# Designing a minibinder for a DUF4176 domain-containing protein

The target is a DUF4176 domain-containing protein from Lactobacillales.

Target sequence: MVESKQLLPLGSIVLLEEGLQKLIIVGRGAIYRDQVTQEEVFADYMGAIYPIGVNPETTIFFQNENIDRVIFRGFSDEEEERFMEVYGKWEQELTISKKRPE

Starting binder sequence: SEEERREAIRLFEEVLRRIEEEGTDAFKDEENRRIMKRASELYMRLYPDSLRAKYQLSRDEPPVFSSEEEAEDYHRRAIRLVRKILERLR

Predicted complex (target, then binder):
């Protein structure tokens, strides 16, 4: 492995760079189809509105660089560390472009 | 449309004025929240992919703060957000 990707654990709570709404991280490494461009996009995170939780109409996809502040860092143990090593290799093999912030 | 863009600018300028004048209490006022919601709706029509518009400014419920520090931070973030939105609308 040449490089590893550092993602926040599931359950982390963040504020985005220009954001007012606390988000809880409920997914990582999401691939979805952008409804406007019809392109498949890769997002580091899938977030839900804290404290409401997952709602298909309010789910937010974003990247590490969108995060301004970590309010709470989620649970992390050796399983998380192993996952991050595998994730880093997997992400490097993807050809799908990341969704960009505004 | 051009009409929607001008209306969005007017609403966000009004939001900025109210937020700056009223401090953290601005976010609890029902009229202010109505204006923020309308402004956000217009912005989402103009820029449907924008993170700024989707879930950032408007809320169904007034925000609840656990400390004065959190409220002040929210206020600073709201001003910064509205200013960036205005920059894009021009």
């Amino acid at each position: 492995m040449v490089e590893s990707k550092q993602l926040l654990p599931l359950g982390s709570i963040v504020l985005l760079e220009e954001g007012l709404q606390k988000l809880i991280i409920v997914g990582r490494g999401a691939i979805y189809r952008d409804q406007v461009t019809q392109e498949e996009v890769f997002a580091d995170y899938m977030g839900a509105i804290y404290p409401i939780g997952v709602n298909p109409e309010t789910t937010i996809f974003f990247q590490n660089e969108n995060i301004d502040r970590v309010i709470f860092r989620g649970f992390s143990d050796e399983e998380e560390e192993r996952f991050m090593e595998v994730y880093g290799k997997w992400e490097q093999e993807l050809t799908i472009s990341k969704k960009r912030p505004e | 449309s051009e009409e929607e863009r001008r209306e969005a600018i007017r609403l966000f300028e009004e939001v900025l004025r109210r937020i700056e004048e009223e401090g953290t209490d601005a976010f609890k006022d029902e009229e202010n929240r109505r204006i923020m919601k309308r402004a956000s709706e217009l912005y989402m029509r103009l820029y449907p992919d924008s993170l700024r518009a989707k879930y950032q400014l408007s809320r169904d419920e007034p925000p609840v703060f656990s400390s004065e520090e959190e409220a002040e931070d929210y206020h600073r973030r709201a001003i910064r957000l509205v200013r960036k939105i205005l920059e894009r609308l021009r």

Every structure and binding outcome here is computed, and none has been measured.

## Leucine 51 to alanine, arginine 77 to lysine

Q: What happens when the starting binder changes leucine 51 to alanine and arginine 77 to lysine?

A: The variant underperforms in silico, so the starting design remains the incumbent. Arg77 lies against target Leu15, hydrogen-bonds to the backbone of target Leu16 and Gly19, and forms a salt bridge with target Asp68. Lysine keeps only the bridge among these, suggesting that charge alone cannot replace arginine's branched hydrogen-bond donor. Ala51 also loses a backbone hydrogen bond to target Glu102, so either edit could contribute.

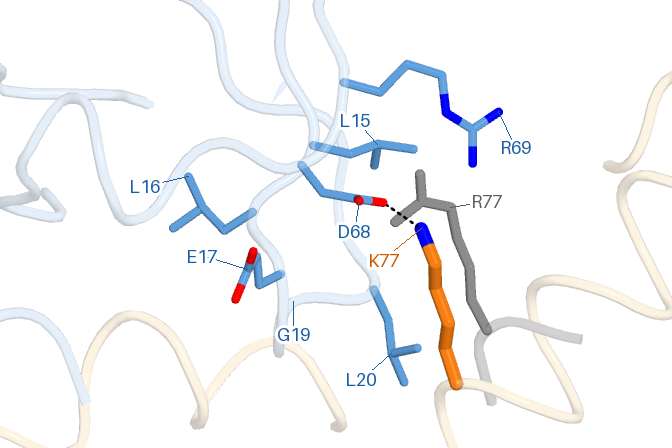
Arginine 77 to lysine near target Leu15, Leu16, Gly19 and Asp68, with the old side chain gray, the new one orange and target residues blue. In every panel, a dashed line is a polar contact in that particular model; the description keeps to bonds found in a majority of the models.

## Arginine 77 to glutamine, leucine 81 to isoleucine

Q: How does the binder take arginine 77 to glutamine with leucine 81 to isoleucine, both in helix 5?

A: Predicted binding is much weaker, and the incumbent stays. The variant cannot be placed reliably, leaving its contacts unknown. Glutamine lacks the charge to pair with target Asp68, while isoleucine, branched near the backbone, may fit target Leu20 less well than leucine does.

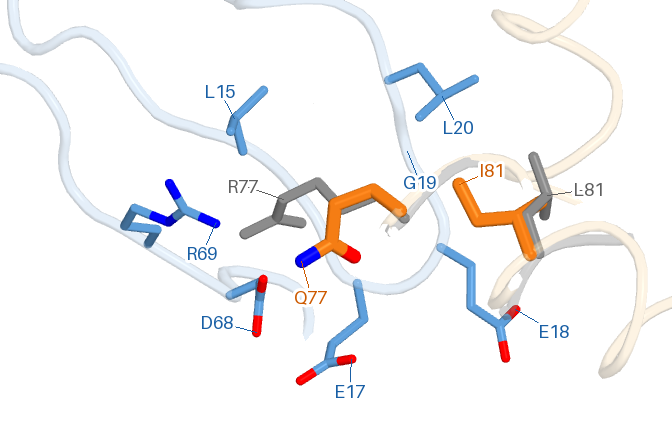
Arginine 77 to glutamine and leucine 81 to isoleucine, with target Leu15, Leu20 and Asp68.

## Aspartate 49 to asparagine, serine 58 to alanine

Q: What follows from aspartate 49 to asparagine in a binder loop and serine 58 to alanine in helix 4?

A: This variant comes out ahead in the prediction and becomes the incumbent. Asp49 sits near the similarly negative target Asp34, and neutral asparagine, which only brushes it, may relieve repulsion. Neither residue at position 58 holds a lasting contact, though alanine generally favors a helix. Binder Leu51 also gains contact with target Leu16.

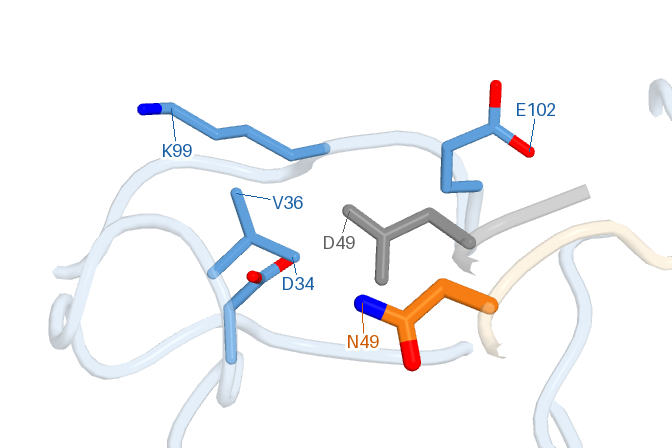
Aspartate 49 to asparagine beside target Asp34, Val36 and Glu102.

## Aspartate 73 to glutamate, tyrosine 74 to arginine

Q: How do aspartate 73 to glutamate and tyrosine 74 to arginine fare in helix 5?

A: They fall far behind in the prediction, with no trustworthy binding position, and are dropped. In the incumbent, Asp73 pairs with target Arg69 and Tyr74 rests against target Leu20. Glutamate preserves the charge, so replacing a ring with a positive side chain beside leucine seems the likelier difficulty.

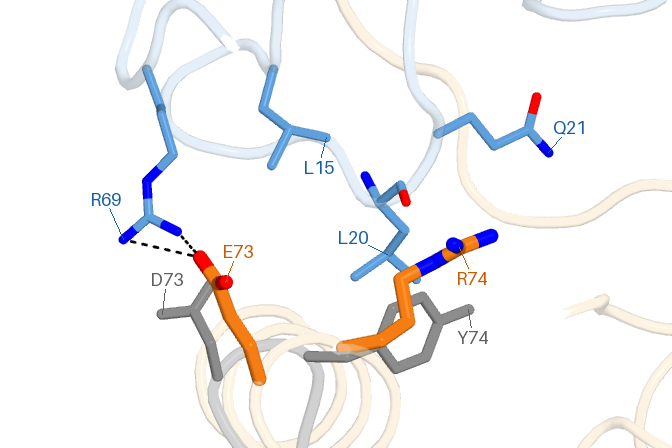
Aspartate 73 to glutamate and tyrosine 74 to arginine, with target Leu20 and Arg69.

## Tyrosine 55 to arginine, tyrosine 74 to arginine

Q: And if tyrosine 74 to arginine accompanies tyrosine 55 to arginine?

A: The modelled interface deteriorates sharply, leaving the incumbent in place. Binder Tyr55 covers target Ile49, Thr58 and Ile60. Arg55 abandons them for target Glu17, Glu18 and Gly19, forming a salt bridge with Glu18. Arg74 still touches target Leu20. Arginine at 74 is common to both this setback and the previous one, which makes it suspect without isolating it.

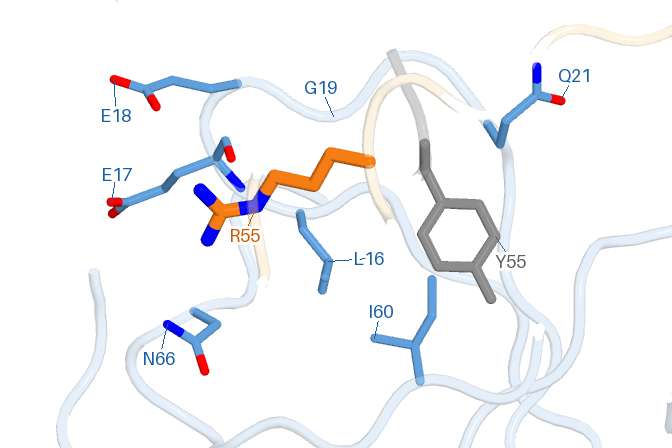
Tyrosine 55 to arginine near target Glu17, Glu18, Gly19 and Ile60.

## Lysine 54 to serine, tyrosine 55 to phenylalanine, leucine 81 to aspartate

Q: What comes of lysine 54 to serine, tyrosine 55 to phenylalanine and leucine 81 to aspartate?

A: Predicted binding is weaker, and none is kept. Ser54 loses a faint contact with target Ile60, and Phe55 leaves tyrosine's patch, merely grazing target Gly19. Binder Leu81 lies against target Glu18 and Leu20. Aspartate there hydrogen-bonds to the Gly19 backbone but brings negative charge beside Glu18, probably a poor exchange.

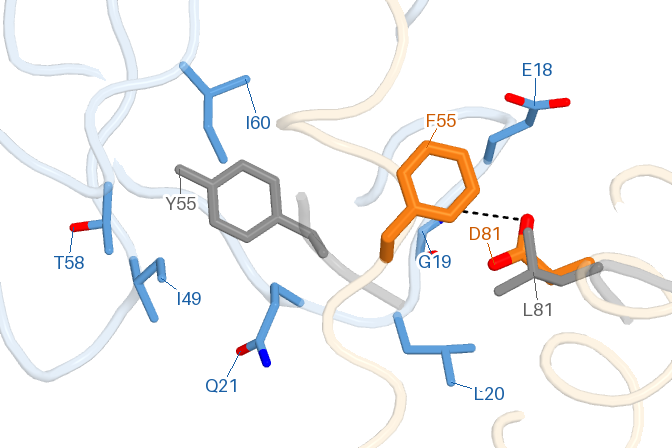
Tyrosine 55 to phenylalanine and leucine 81 to aspartate, with target Glu18, Gly19, Leu20 and Ile60.

## Glutamine 56 to isoleucine, arginine 59 to lysine

Q: What do glutamine 56 to isoleucine and arginine 59 to lysine do around the end of helix 4?

A: The variant draws level in silico, so the incumbent stands. The binder shifts. Ile56 turns a marginal position into one that touches target Gln21 and hydrogen-bonds to it through the backbone. Lys59 touches Gln21 without arginine's hydrogen bond, and binder Leu51 leaves target Leu16 and Asn66. Gains and losses may cancel.

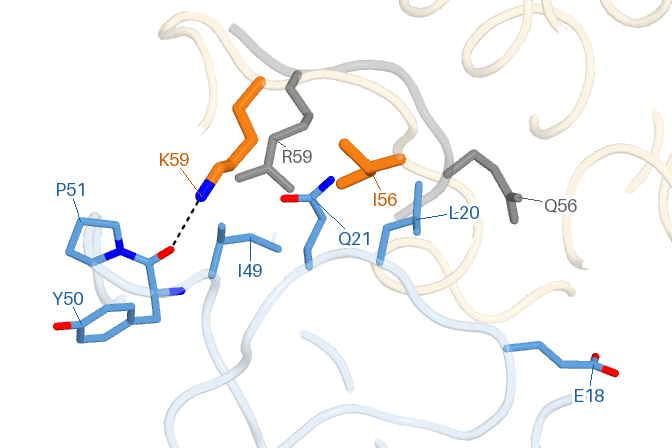
Glutamine 56 to isoleucine and arginine 59 to lysine near target Leu20 and Gln21.

## Leucine 57 to lysine, arginine 59 to glycine

Q: Where do leucine 57 to lysine and arginine 59 to glycine leave the binder?

A: It comes out behind in the prediction, and both edits are discarded. Lys57 gives up leucine's contact with target Leu20 and only skims target Gln21 and Glu57. Gly59 has no side chain to hydrogen-bond with Gln21. Losing both holds on this target loop plausibly explains the result.

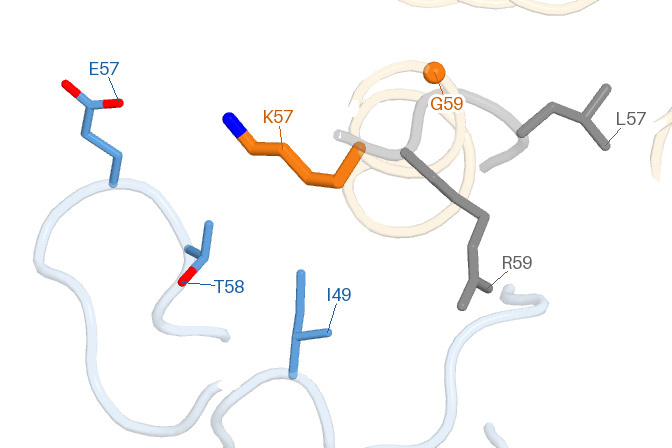
Leucine 57 to lysine and arginine 59 to glycine near target Ile49, Glu57 and Thr58, with the old binder overlaid on the new pose.

## Asparagine 49 to aspartate, arginine 52 to phenylalanine, tyrosine 55 to glutamine

Q: Consider asparagine 49 to aspartate, arginine 52 to phenylalanine and tyrosine 55 to glutamine: what is the result?

A: The modelled interface improves, and all three edits enter the incumbent. Phe52 trades a salt bridge with target Glu18 for a backbone-to-backbone hydrogen bond with it and nonpolar contact with target Leu20. Gln55 hydrogen-bonds to the Glu18 backbone and touches target Gln21, Leu23 and Ile60. Binder Ala58 now meets target Ile49 and Thr58, which Tyr55 covered. Asp49 is again near target Asp34 but also pairs with target Lys99. Helix 4 appears better seated, though the credit cannot be divided.

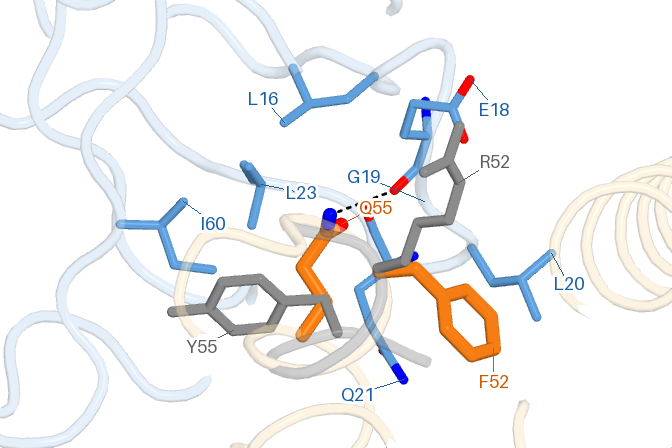
Arginine 52 to phenylalanine and tyrosine 55 to glutamine, with target Glu18, Leu20, Gln21, Leu23 and Ile60.

## Proline 48 to phenylalanine, aspartate 49 to glycine, leucine 51 to phenylalanine

Q: How does the binder respond to proline 48 to phenylalanine, aspartate 49 to glycine and leucine 51 to phenylalanine?

A: It underperforms badly in silico, and the incumbent holds. Phe48 loosens proline's contact with target Val36, Gly49 loses the bridge to target Lys99, and Phe51 leaves target Asn66 and Glu102. Binder Gln55 also loses much of its hold. Removing proline and adding glycine may make the loop too flexible to position helix 4.

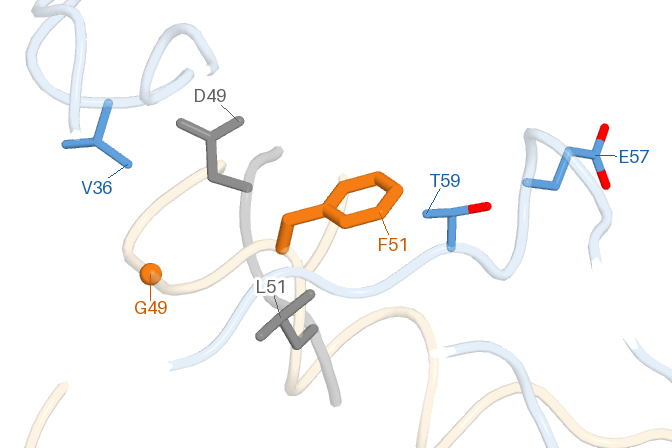
Aspartate 49 to glycine and leucine 51 to phenylalanine near target Val36, Glu57 and Thr59, with the old binder superimposed on the new pose.

## Leucine 51 to lysine, tyrosine 74 to phenylalanine

Q: What about leucine 51 to lysine with tyrosine 74 to phenylalanine?

A: Predicted binding weakens, so neither carries forward. Lys51 keeps target Asn66 and exchanges target Glu102 for Ile60 and Phe62, nonpolar neighbors that may suit its charge poorly. Phe74 retains the contact with target Leu20, so any cost of losing the hydroxyl is not evident from the contacts.

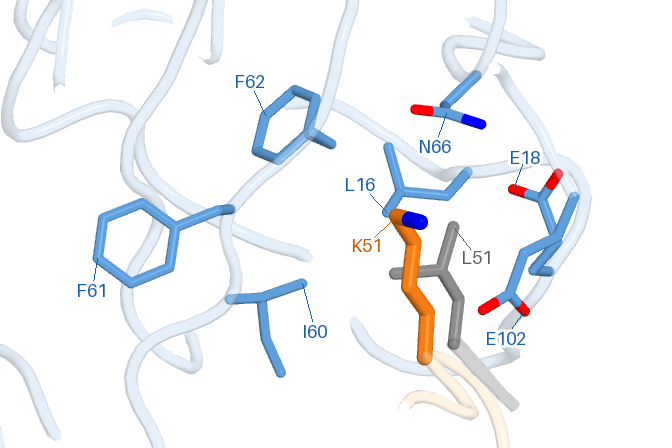
Leucine 51 to lysine among target Ile60, Phe62, Asn66 and Glu102.

## Leucine 51 to aspartate, glutamate 70 to asparagine

Q: What is the effect of leucine 51 to aspartate and glutamate 70 to asparagine?

A: The variant finishes well behind in the prediction and is set aside. Asp51 touches only target Ile60, bringing charge to a nonpolar surface. Asn70 loses glutamate's salt bridge with target Lys22. Both changes could be costly.

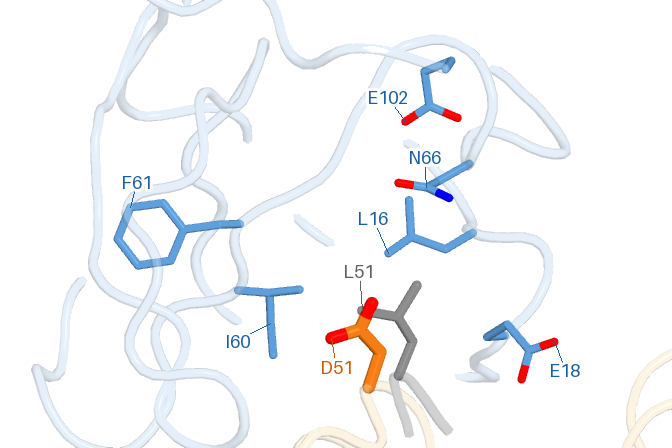
Leucine 51 to aspartate near target Glu18, Ile60, Asn66 and Glu102.

## Phenylalanine 52 to leucine, leucine 81 to tyrosine

Q: How do phenylalanine 52 to leucine and leucine 81 to tyrosine compare with the incumbent?

A: They underperform it by a wide margin in silico and are not kept. Leu52 preserves the backbone bond to target Glu18 and the contact with target Leu20. Binder Leu81 spans target Glu18, Gly19 and Leu20, whereas tyrosine touches only Leu20. The ring may fit this loop poorly, but the contacts scarcely explain so large a drop.

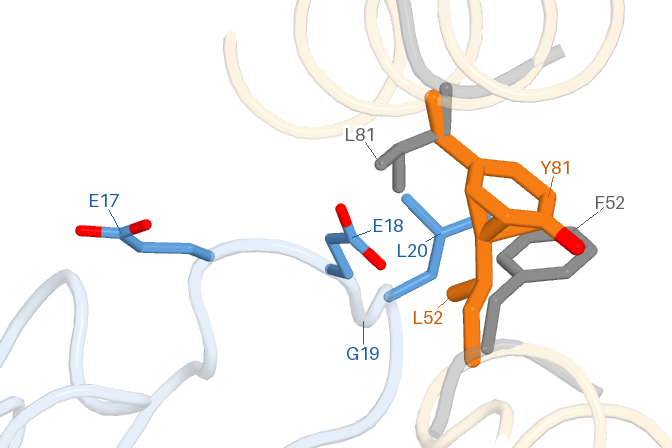
Phenylalanine 52 to leucine and leucine 81 to tyrosine around target Glu18, Gly19 and Leu20.

## Leucine 51 to isoleucine, leucine 81 to phenylalanine

Q: What happens with leucine 51 to isoleucine and leucine 81 to phenylalanine?

A: The modelled interface deteriorates, and the incumbent remains. Ile51 leaves target Asn66 but reaches target Glu18, Ile60 and Pro101, with a backbone bond to Glu102. Phe81 moves off target Gly19 and Leu20 toward Glu17, and binder Lys84 loses its salt bridge with target Glu18. Again, a ring at 81 may disturb the fit.

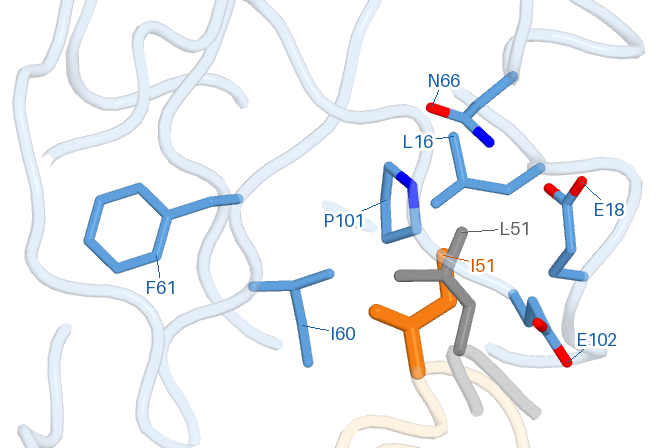
Leucine 51 to isoleucine near target Glu18, Ile60, Pro101 and Glu102.

## Leucine 51 to histidine, glutamine 56 to phenylalanine, arginine 77 to histidine

Q: How does a variant with leucine 51 to histidine, glutamine 56 to phenylalanine and arginine 77 to histidine perform?

A: Its predicted binding is far weaker, so the incumbent is unchanged. His51 touches target Leu16, Phe62 and Asn66 and hydrogen-bonds to the target Phe61 backbone. Phe56 finds no stable partner. His77 preserves arginine's bonds to the target backbone, but the salt bridge with target Asp68 becomes a hydrogen bond, and binder Ala78 leaves target Leu20. Those losses may outweigh the new contacts.

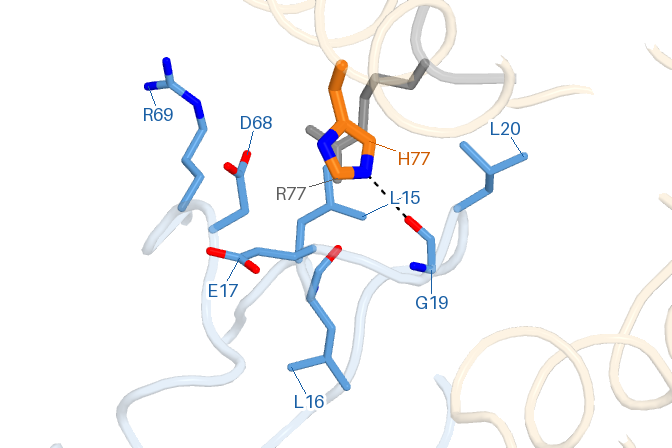
Arginine 77 to histidine, with target Leu15, Leu16, Gly19 and Asp68.

## Leucine 51 to histidine, glutamine 56 to glutamate

Q: And leucine 51 to histidine paired with glutamine 56 to glutamate?

A: This variant outperforms the incumbent in silico and replaces it. Where leucine touches target Asn66 and Glu102, His51 nestles among target Leu16, Glu18, Ile60, Phe62 and Asn66 and hydrogen-bonds to the Phe61 backbone. A compact polar ring seems suited to this mixed pocket. Binder Gln55 shifts its hydrogen bonding from target Glu18 to Leu20 and Gln21. Glu56, like glutamine, only brushes those two, so histidine is the likelier contributor. The previous setback probably arose at position 56 or 77.

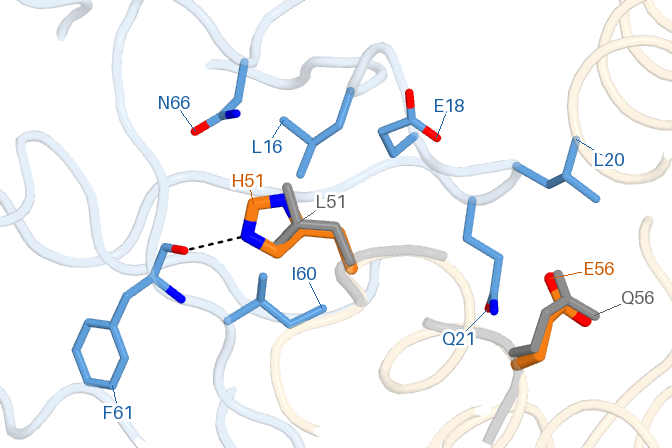
Leucine 51 to histidine and glutamine 56 to glutamate, with target Leu16, Gln21, Ile60, Phe61 and Asn66.

## Aspartate 49 to valine, histidine 51 to methionine, arginine 59 to asparagine

Q: What results from aspartate 49 to valine, histidine 51 to methionine and arginine 59 to asparagine?

A: The variant comes out behind in the prediction and is dropped. Val49 keeps target Val36 without bringing charge near Asp34, and Asn59 adds a hydrogen bond to target Gln21. Met51, however, retains only target Phe62 and Asn66, and its side chain cannot donate a hydrogen bond to Phe61. That loss, with binder Gln55's altered bonding, may dominate.

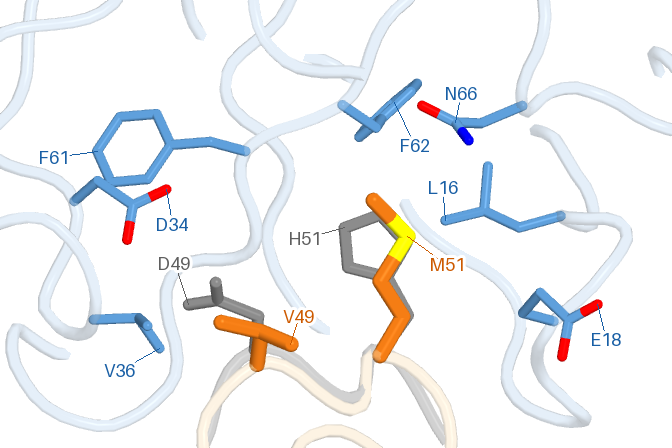
Aspartate 49 to valine and histidine 51 to methionine near target Val36, Phe61, Phe62 and Asn66.

## Aspartate 49 to leucine, glutamate 56 to aspartate

Q: What do aspartate 49 to leucine and glutamate 56 to aspartate bring?

A: Predicted binding is much weaker, and the incumbent stays. Leu49 only grazes target Val36, Asp56 loses its faint contacts, and binder Gln55 loses a backbone bond to target Gln21. Aspartate tends to destabilize helices, but the contact changes are too modest to explain the size of the loss.

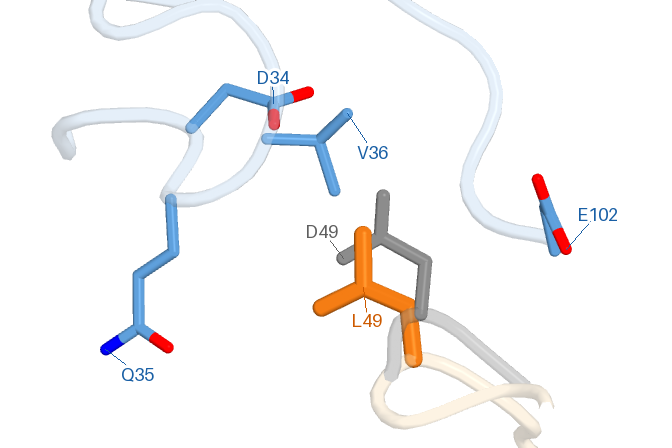
Aspartate 49 to leucine beside target Asp34, Val36 and Glu102.

## What the target wants from a binder

The best design is the variant that introduces leucine 51 to histidine with glutamine 56 to glutamate. It also carries Phe52, Gln55 and Ala58, with position 49 back to aspartate. It far outperforms the starting design in silico, and its interface is modelled with confidence.

Final binder sequence: SEEERREAIRLFEEVLRRIEEEGTDAFKDEENRRIMKRASELYMRLYPDSHFAKQELARDEPPVFSSEEEAEDYHRRAIRLVRKILERLR

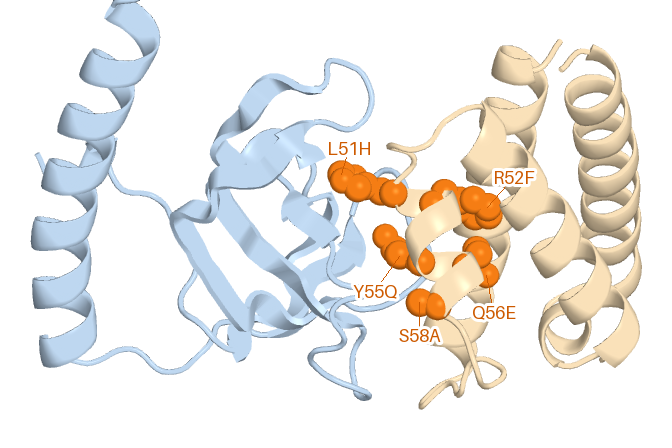
The whole final complex, with the target pale blue, the binder pale orange and side chains that differ from the start as orange spheres.

Every variant combines edits, so preferences at single positions are inferences. The predictions favor holding the target loop from Glu17 to Lys22 with both helix 4 and helix 5, surrounding target Leu20 with binder Phe52, Tyr74, Ala78 and Leu81.

In helix 4, they favor histidine at 51, combining ring contacts with a hydrogen bond to the target Phe61 backbone. Glutamine at 55 bonds to the loop's backbone, while a small alanine at 58 fits against target Ile49 and Thr58.

In helix 5, they favor arginine at 77, which both bonds to the target backbone and pairs with target Asp68. Complementary charges flank it: binder Glu70 with target Lys22, binder Asp73 with target Arg69, and binder Lys84 with target Glu18.

The predictions argue against replacing binder Arg77 or Leu81, putting arginine at 74 or charged residues at 51, and using glycine, valine or leucine at 49, even though these remove the charge beside target Asp34.